Interviewer: The target is a DUF2849 domain-containing protein from a Rhodospirillaceae bacterium.

Target sequence: MKSPQVITANRLKDGDVVYLTPENKWSEKIDDAIVARSDEDIAAFMTIAKQAIKDLEIIDPYEFDVEHSGKELKPISMREIIRAAGPTIRRDLGKQARNE

Starting minibinder: QNFISRLFYRILYKVLKSGVKSEEEAFKKVDKEFEEMAEKYGIKNSPEAKEAFKKVKKTIKIIFQ

In silico complex, binder last:
């Protein structure tokens, strides 16, 4: 059985790491990602991604392997783990600064 | 490095939103902006900057193909 995959890219406007959702939108949360389970799914999702490039939404779309860890989807590669947990998670720190 | 990629992608967004009409015009504008930014941050030769620039040029080709 083909390993499940998701589509990631970077949002062009701000550079944030994003993931293709079932609504054909781009979310910063990997948990929102639509899961591809076939080569046909990947082809369809990459077509959506190509249009998103032309619409100036994203740059550098590609698929990567995930696995189930209990209820969660977890990237197999360290690179993708780091991307999912990168600077975009620090938005909550801005709220902390506001409370001072 | 996410910081370097963010800078490069923001520049690309700005250039494309400015209304460039051709692949050549887009390349010229991004080359100029990247040179200035790369010198400002001392990152011109970093692997991260080179990779981000490569993705930017590929993206311009896709948009104007």

Designer: Every structure and outcome here comes from computational prediction, with nothing measured in an assay.

Interviewer: In the binder's third helix, Thr59 rests against target Ile59. Is the Thr59Ala candidate worse at binding than the starting design?

Designer: No, it's predicted to be better, and it becomes the incumbent. Alanine keeps that contact, and binder Ile62 now also reaches target Lys54. A smaller side chain with no hydroxyl may let the helix settle closer to this nonpolar spot.

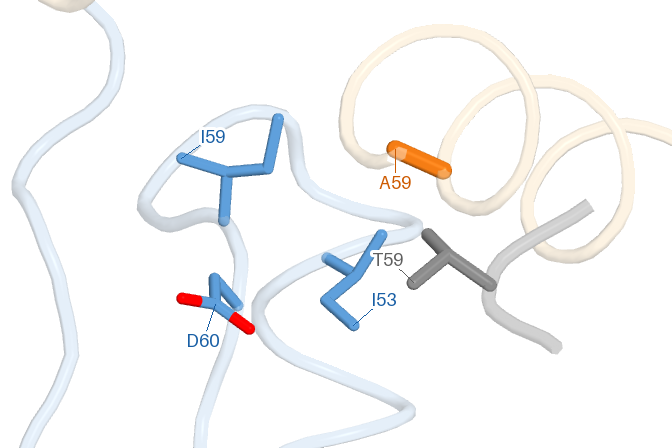
Thr59Ala beside target Ile53, Ile59 and Asp60, with the old side chain gray, the new one orange and target residues blue. These views use one predicted model apiece and draw its polar contacts as dashes; the text follows the consensus of the predictions, so the two can differ.

Interviewer: What would you expect Gln1Leu/Tyr9Trp/Tyr41Phe to do to binding? Only Tyr9, in the first helix, has steady contacts, with target Asn10 and Ile59.

Designer: Probably weaken it greatly. The prediction yields no reliable complex, so there are no new contacts to read. Tryptophan may be too bulky for the tyrosine's place, though the other mutations could contribute.

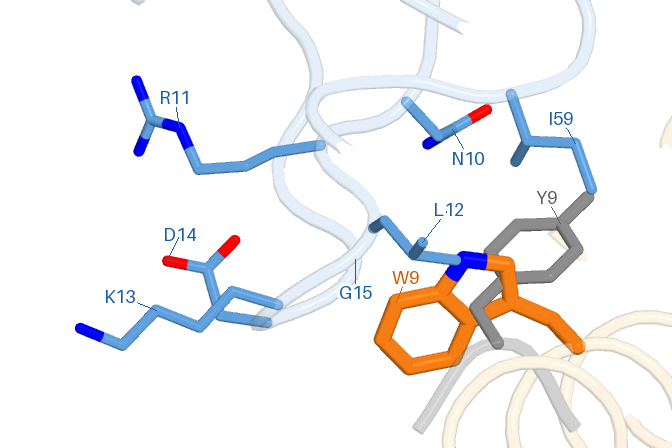
Tyr9Trp with target Asn10 through Gly15 and Ile59.

Interviewer: Lys55, in the third helix, forms a salt bridge with target Asp60. Would Lys55Glu disrupt binding?

Designer: Yes, predicted binding is severely disrupted. Glutamate still lies against Asp60, putting two negative charges together. Trading attraction for repulsion is the likely cause.

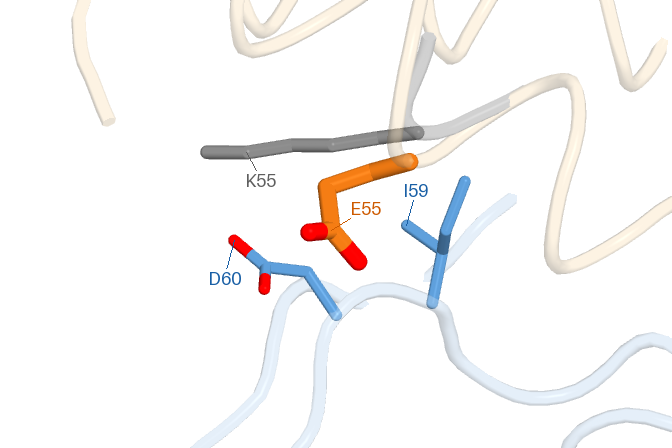
Lys55Glu with target Ile59 and Asp60.

Interviewer: Phe3 and Ile43 make no lasting target contact, and the terminal Gln65 grazes target Lys50 and Lys54. True or false: Phe3Asn/Ile43Val/Gln65Asn would outperform the incumbent.

Designer: False, the two are predicted to tie, so the incumbent stays. None of the new residues holds a contact, which suggests that the glutamine's light touch adds little here.

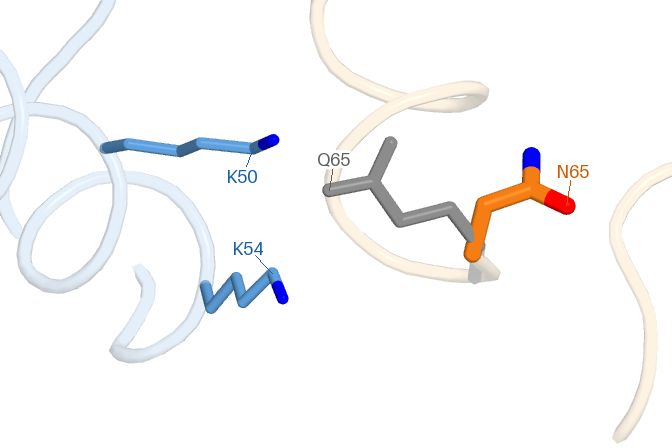
Gln65Asn with target Lys50 and Lys54.

Interviewer: Arg10 in the first helix brushes target Leu12 and Lys13, Asp31 in the second is off the interface, and Ile63 in the third sits against target Ile53. Does Arg10Gln/Asp31Asn/Ile63Val improve binding?

Designer: Yes, modelled binding improves, and all three carry forward. Gln10 brushes the same residues plus target Asp14, Asn31 stays clear, and Val63 keeps the Ile53 contact. Valine may fit more comfortably, but no mutation can be credited alone.

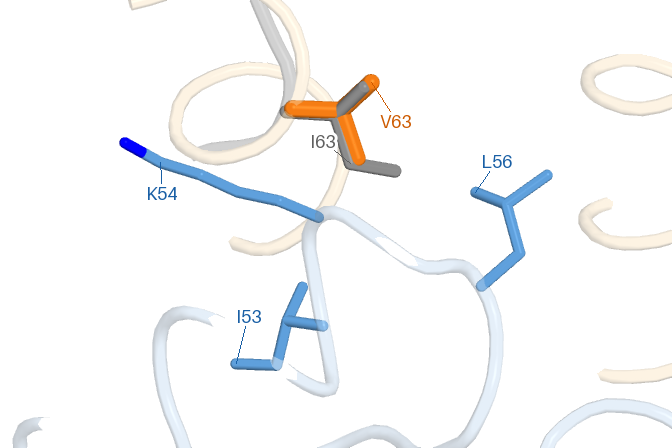
Ile63Val with target Ile53, Lys54 and Leu56.

Interviewer: Gln1 skims target Pro87, the first helix's Leu12 leans on the target's own Leu12, and Glu35 has no steady partner. Is Gln1Ser/Leu12Ala/Glu35Asp worse at binding than the incumbent?

Designer: No, it's predicted to be better, and it takes over. Ser1 and Asp35 make no steady contact, and Ala12 only just reaches target Leu12. Less bulk might ease the fit, but the contacts don't explain the gain.

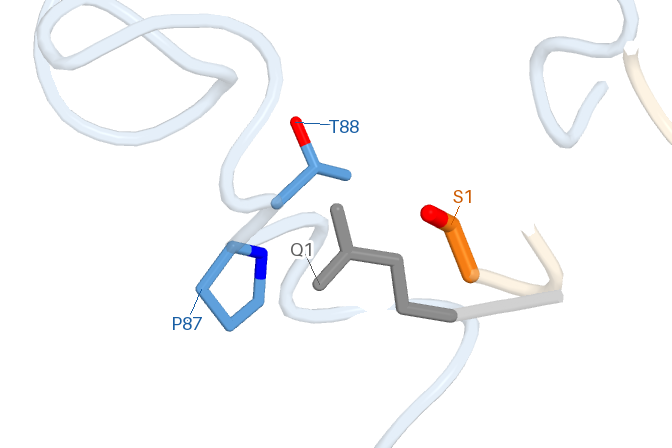
Gln1Ser with target Pro87 and Thr88.

Interviewer: Val63 rests on target Ile53. What would Val63Trp do to binding strength, if anything?

Designer: Probably weaken it sharply. Tryptophan leaves Ile53 and lies against target Lys54 and Leu56 instead. Its ring seems too large for a spot that accommodates valine or isoleucine.

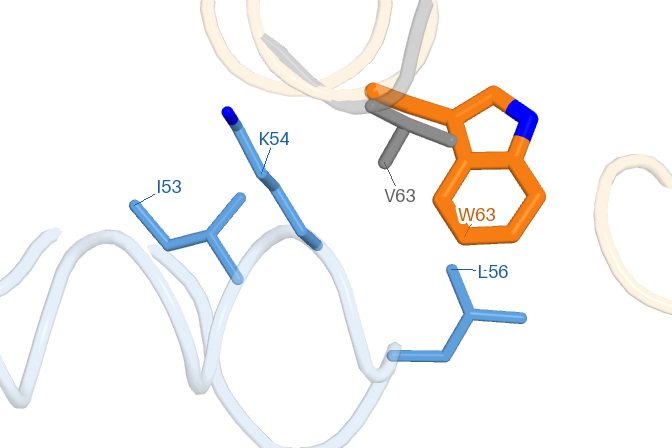
Val63Trp with target Ile53, Lys54 and Leu56.

Interviewer: Tyr13, in the first helix, covers target Leu12, Lys13 and Leu56. Ile62 lies against target Lys50, Ile53 and Lys54, and Gln65 hydrogen-bonds to that Lys50. Would Tyr13Val/Ile62Asp/Gln65Tyr disrupt binding?

Designer: Yes, drastically in the prediction, which finds no dependable binding arrangement. Pressing a charged aspartate against target Ile53 could be costly, although the effects of the three mutations can't be separated.

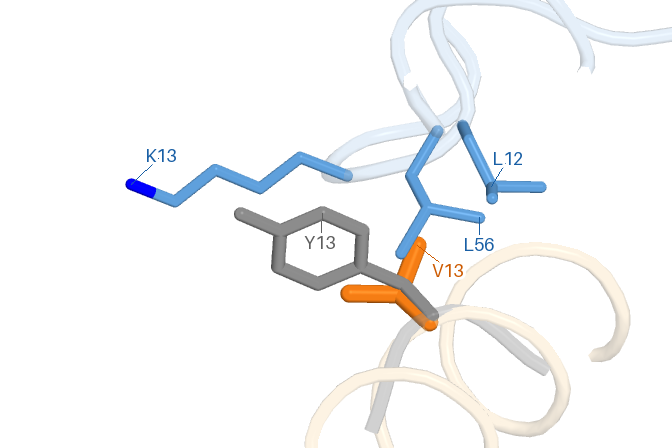
Tyr13Val overlaid on the incumbent's pose, with target Leu12, Lys13 and Leu56.

Interviewer: Arg6, in the first helix, hydrogen-bonds to the backbone of target Asp14, rests on Gly15 and forms a salt bridge with Asp16. True or false: Arg6Glu/Ile62Phe/Gln65Val, which also replaces both partners of target Lys50, would outperform the incumbent.

Designer: False, it's expected to underperform badly. Glu6 touches Asp14 but loses the hydrogen bond and salt bridge. Phe62 keeps the isoleucine's partners, Val65 merely grazes target Lys54, and binder Tyr9 picks up target Leu12. I suspect the negative charge in an acidic patch, though it isn't tested alone.

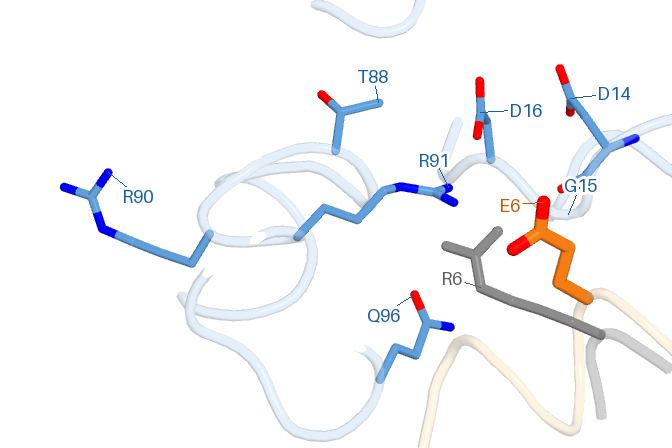
Arg6Glu with target Asp14, Gly15, Asp16, Arg90 and Arg91.

Interviewer: Phe34, in the second helix, has no steady target contact. Does Phe34Leu improve binding?

Designer: No, predicted binding is on a par, and the mutation isn't kept. Leucine also stays clear of the target. Binder Tyr9 again reaches target Leu12, with no evident benefit.

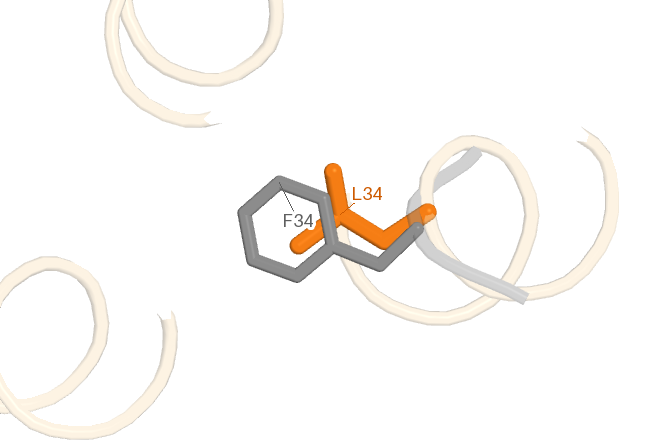
Phe34Leu, with no target residue near enough to draw.

Interviewer: Lys14 in the first helix, Ser46 in a loop and Glu48 in the third helix all lack steady contacts. Is Lys14Glu/Ser46Thr/Glu48Asp worse at binding?

Designer: No, it's computed to be comparable, so the incumbent stands. The replacements stay off the interface too, which is presumably why even a charge reversal is tolerated.

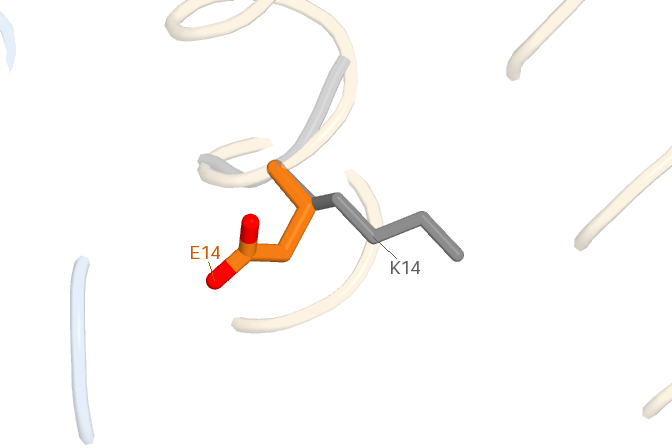
Lys14Glu, with no target residue within drawing range.

Interviewer: Back to Tyr13, lying across target Leu12, Lys13 and Leu56. What would you expect from Tyr13Asn?

Designer: Probably no real change in binding, and we keep tyrosine. Asparagine loses Leu56 but still meets Leu12 and Lys13. The ring appears dispensable, so its loss alone is unlikely to explain the earlier result with Tyr13Val/Ile62Asp/Gln65Tyr.

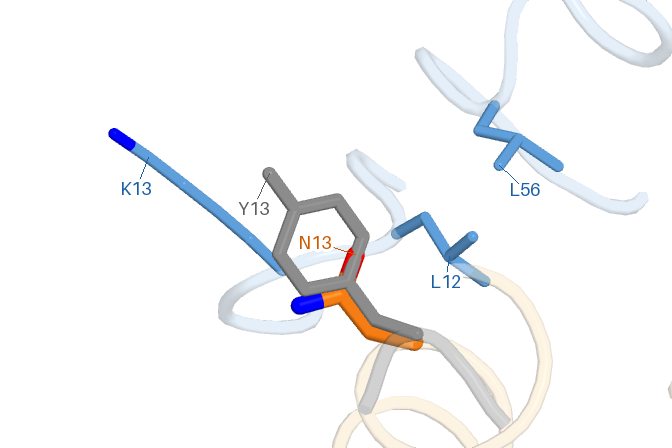
Tyr13Asn with target Leu12, Lys13 and Leu56.

Interviewer: Gln10 lightly touches target Leu12, Lys13 and Asp14. Would restoring arginine with Gln10Arg disrupt binding?

Designer: No, modelled binding looks undisturbed, and glutamine stays. Arginine makes the same glancing contacts, while binder Tyr9 adds target Leu12. This hints that the earlier gain owed more to Ile63Val or Asp31Asn than to Arg10Gln.

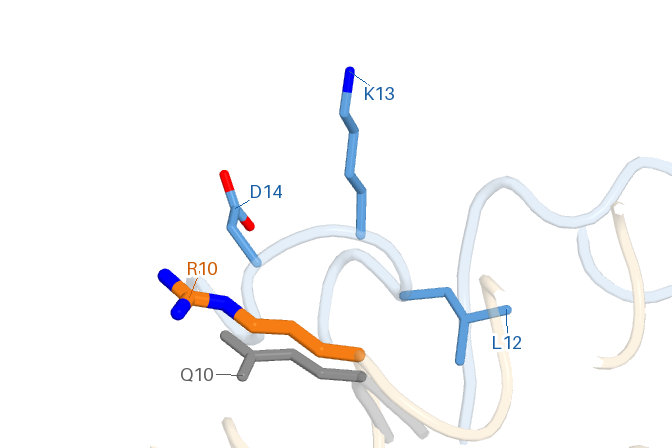
Gln10Arg with target Leu12, Lys13 and Asp14.

Interviewer: Ile62 sits against Lys50, Ile53 and Lys54 on a target helix. True or false: Ile62Val would outperform the incumbent.

Designer: False, the prediction is a tie, so isoleucine remains. Valine keeps those partners, and binder Tyr9 gains target Leu12. Either branched hydrophobic residue seems able to cover the target's isoleucine and the nonpolar stems of its lysines.

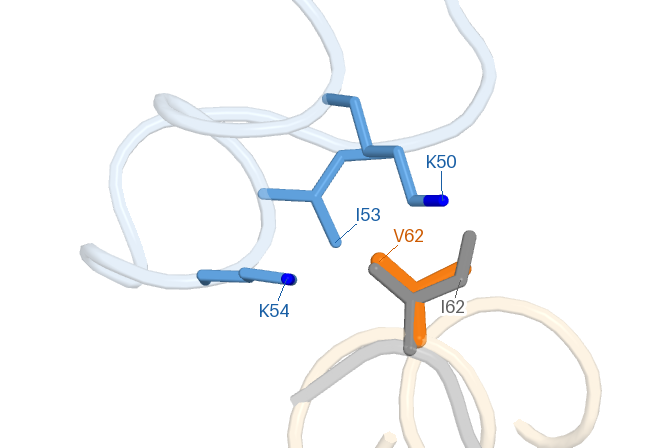
Ile62Val with target Lys50, Ile53 and Lys54.

Interviewer: Ser5, in the first helix, makes no consistent target contact. Does Ser5Gln improve binding?

Designer: No, it's predicted to be on a par and isn't adopted. Glutamine just reaches target Asn10, and binder Lys55 is no longer close to the positive charge of target Arg79. Neither shift appears to count for much.

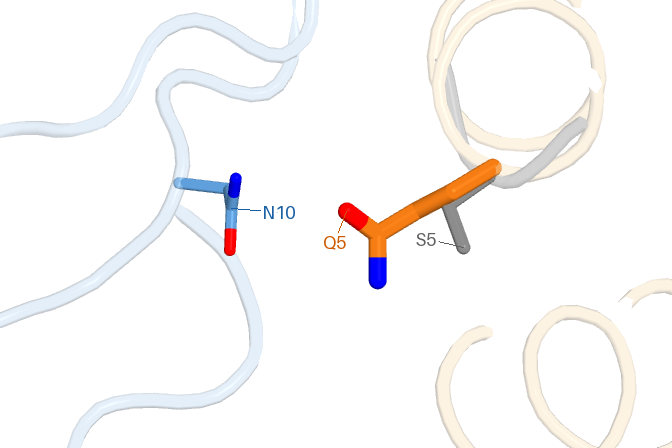
Ser5Gln with target Asn10.

Interviewer: Gln10 skims target Leu12, Lys13 and Asp14, Ala12 grazes that same leucine, and Ala59 rests on target Ile59. Is Gln10Asp/Ala12Met/Ala59Trp worse at binding?

Designer: Yes, far worse in the prediction, with no credible docked structure. Tryptophan probably crowds a position where shrinking threonine to alanine helps. Aspartate near target Asp14, or the larger methionine, could also contribute.

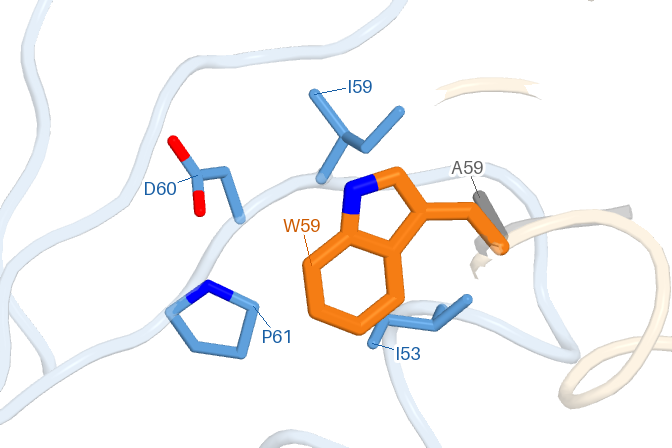
Ala59Trp with target Ile53, Ile59, Asp60 and Pro61.

Interviewer: Along the first helix, Arg6 engages target Asp14, Gly15 and Asp16, Ala12 grazes target Leu12, and Lys17 lies on target Leu56. What would Arg6Met/Ala12Leu/Lys17Glu do?

Designer: Probably weaken binding a great deal. Met6 only brushes Asp14, the restored leucine presses on target Leu12, and Glu17 scarcely reaches Leu56. Losing arginine's hydrogen bond and salt bridge is a plausible cause, as both candidates that replace it fare badly, but each carries other mutations.

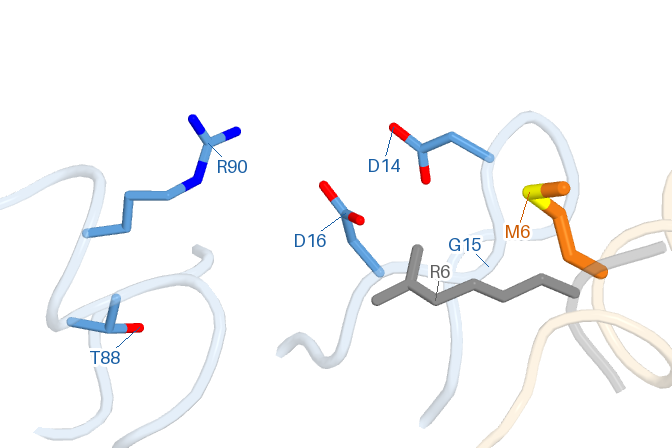
Arg6Met with target Asp14, Gly15, Asp16, Thr88 and Arg90.

Interviewer: Gln10 has its light contacts with target Leu12 through Asp14, while Lys28 in the second helix and Phe53 in the third have no steady ones. Would Gln10Arg/Lys28Arg/Phe53Lys disrupt binding?

Designer: No, predicted binding looks undisturbed, and the incumbent holds. Arg10 stays peripheral, the other two remain off the interface, and binder Tyr9 adds target Leu12. That says little about whether losing a phenylalanine harms the binder's own stability.

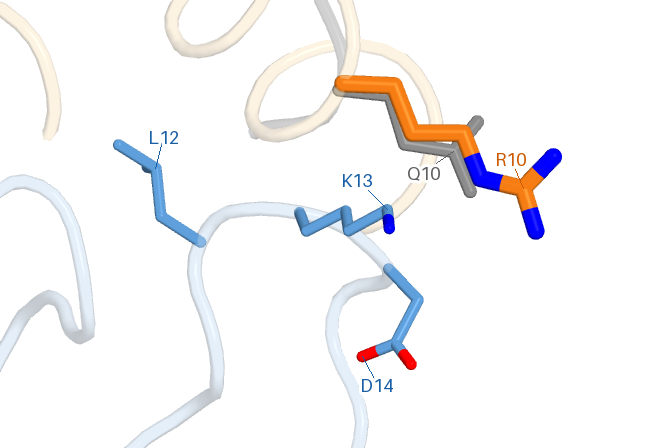
Gln10Arg with target Leu12, Lys13 and Asp14.

Interviewer: Gln10 borders that same target loop, while Val20 in a binder loop and Met37 in the second helix are out of contact. True or false: Gln10Arg/Val20Pro/Met37Phe would outperform the incumbent.

Designer: False, they're expected to tie, so nothing is carried forward. Arg10 now lies against target Asp14 without a salt bridge, and binder Tyr9 reaches target Leu12. Pro20 and Phe37 stay clear. Position 10 seems equally suited to glutamine and arginine.

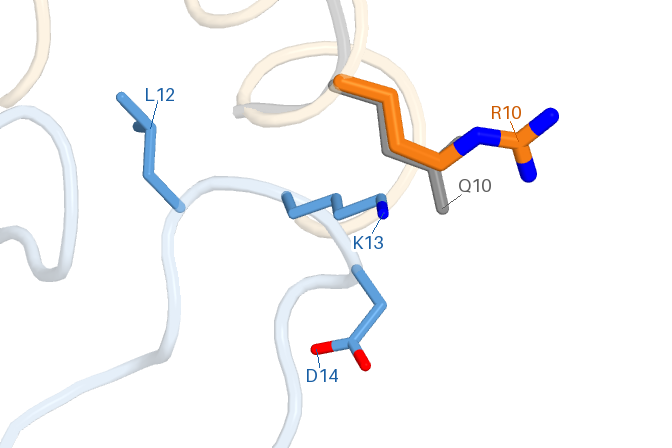
Gln10Arg beside target Leu12, Lys13 and Asp14.

Interviewer: Which design comes out best overall?

Designer: The one carrying Gln1Ser/Arg10Gln/Leu12Ala/Asp31Asn/Glu35Asp/Thr59Ala/Ile63Val. It's predicted to bind far better than the start, with a confidently modelled interface.

Its sequence is: SNFISRLFYQIAYKVLKSGVKSEEEAFKKVNKEFDEMAEKYGIKNSPEAKEAFKKVKKAIKIVFQ

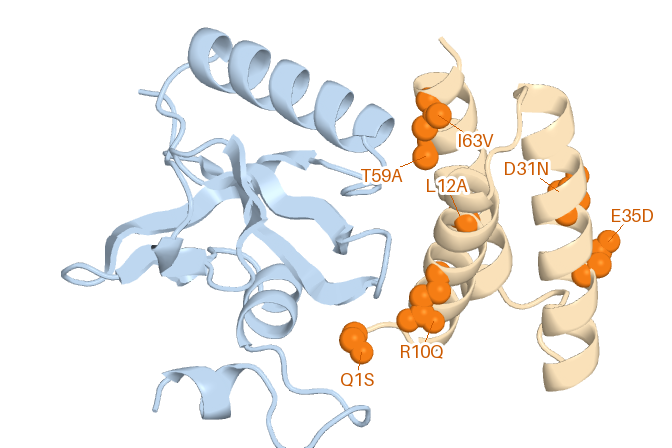
The final complex, with the target pale blue, the binder pale orange and side chains that differ from the start as orange spheres.

Interviewer: What does this target want from a binder?

Designer: The predictions favor positive charges facing its aspartates, and compact side chains against its hydrophobic residues. On the binder's third helix, that means Lys55 pairing with target Asp60, alanine at 59 against target Ile59, and isoleucine or valine at 62 and 63 over target Ile53.

On the first helix, they favor keeping Arg6 by target Asp14 and Asp16, and Tyr9 on target Asn10 and Ile59, though both are only changed alongside other residues. Binder Leu16 and Lys17 cover target Leu56, and a small residue at 12 may help. Positions 10 and 13 allow some variety, and Gln65's hydrogen bond to target Lys50 has no demonstrated benefit.

The clearest things to avoid are a negative charge at binder position 55 and tryptophan at 63. With less certainty, the predictions also disfavor losing Arg6, aspartate at 62, and tryptophan at 9 or 59.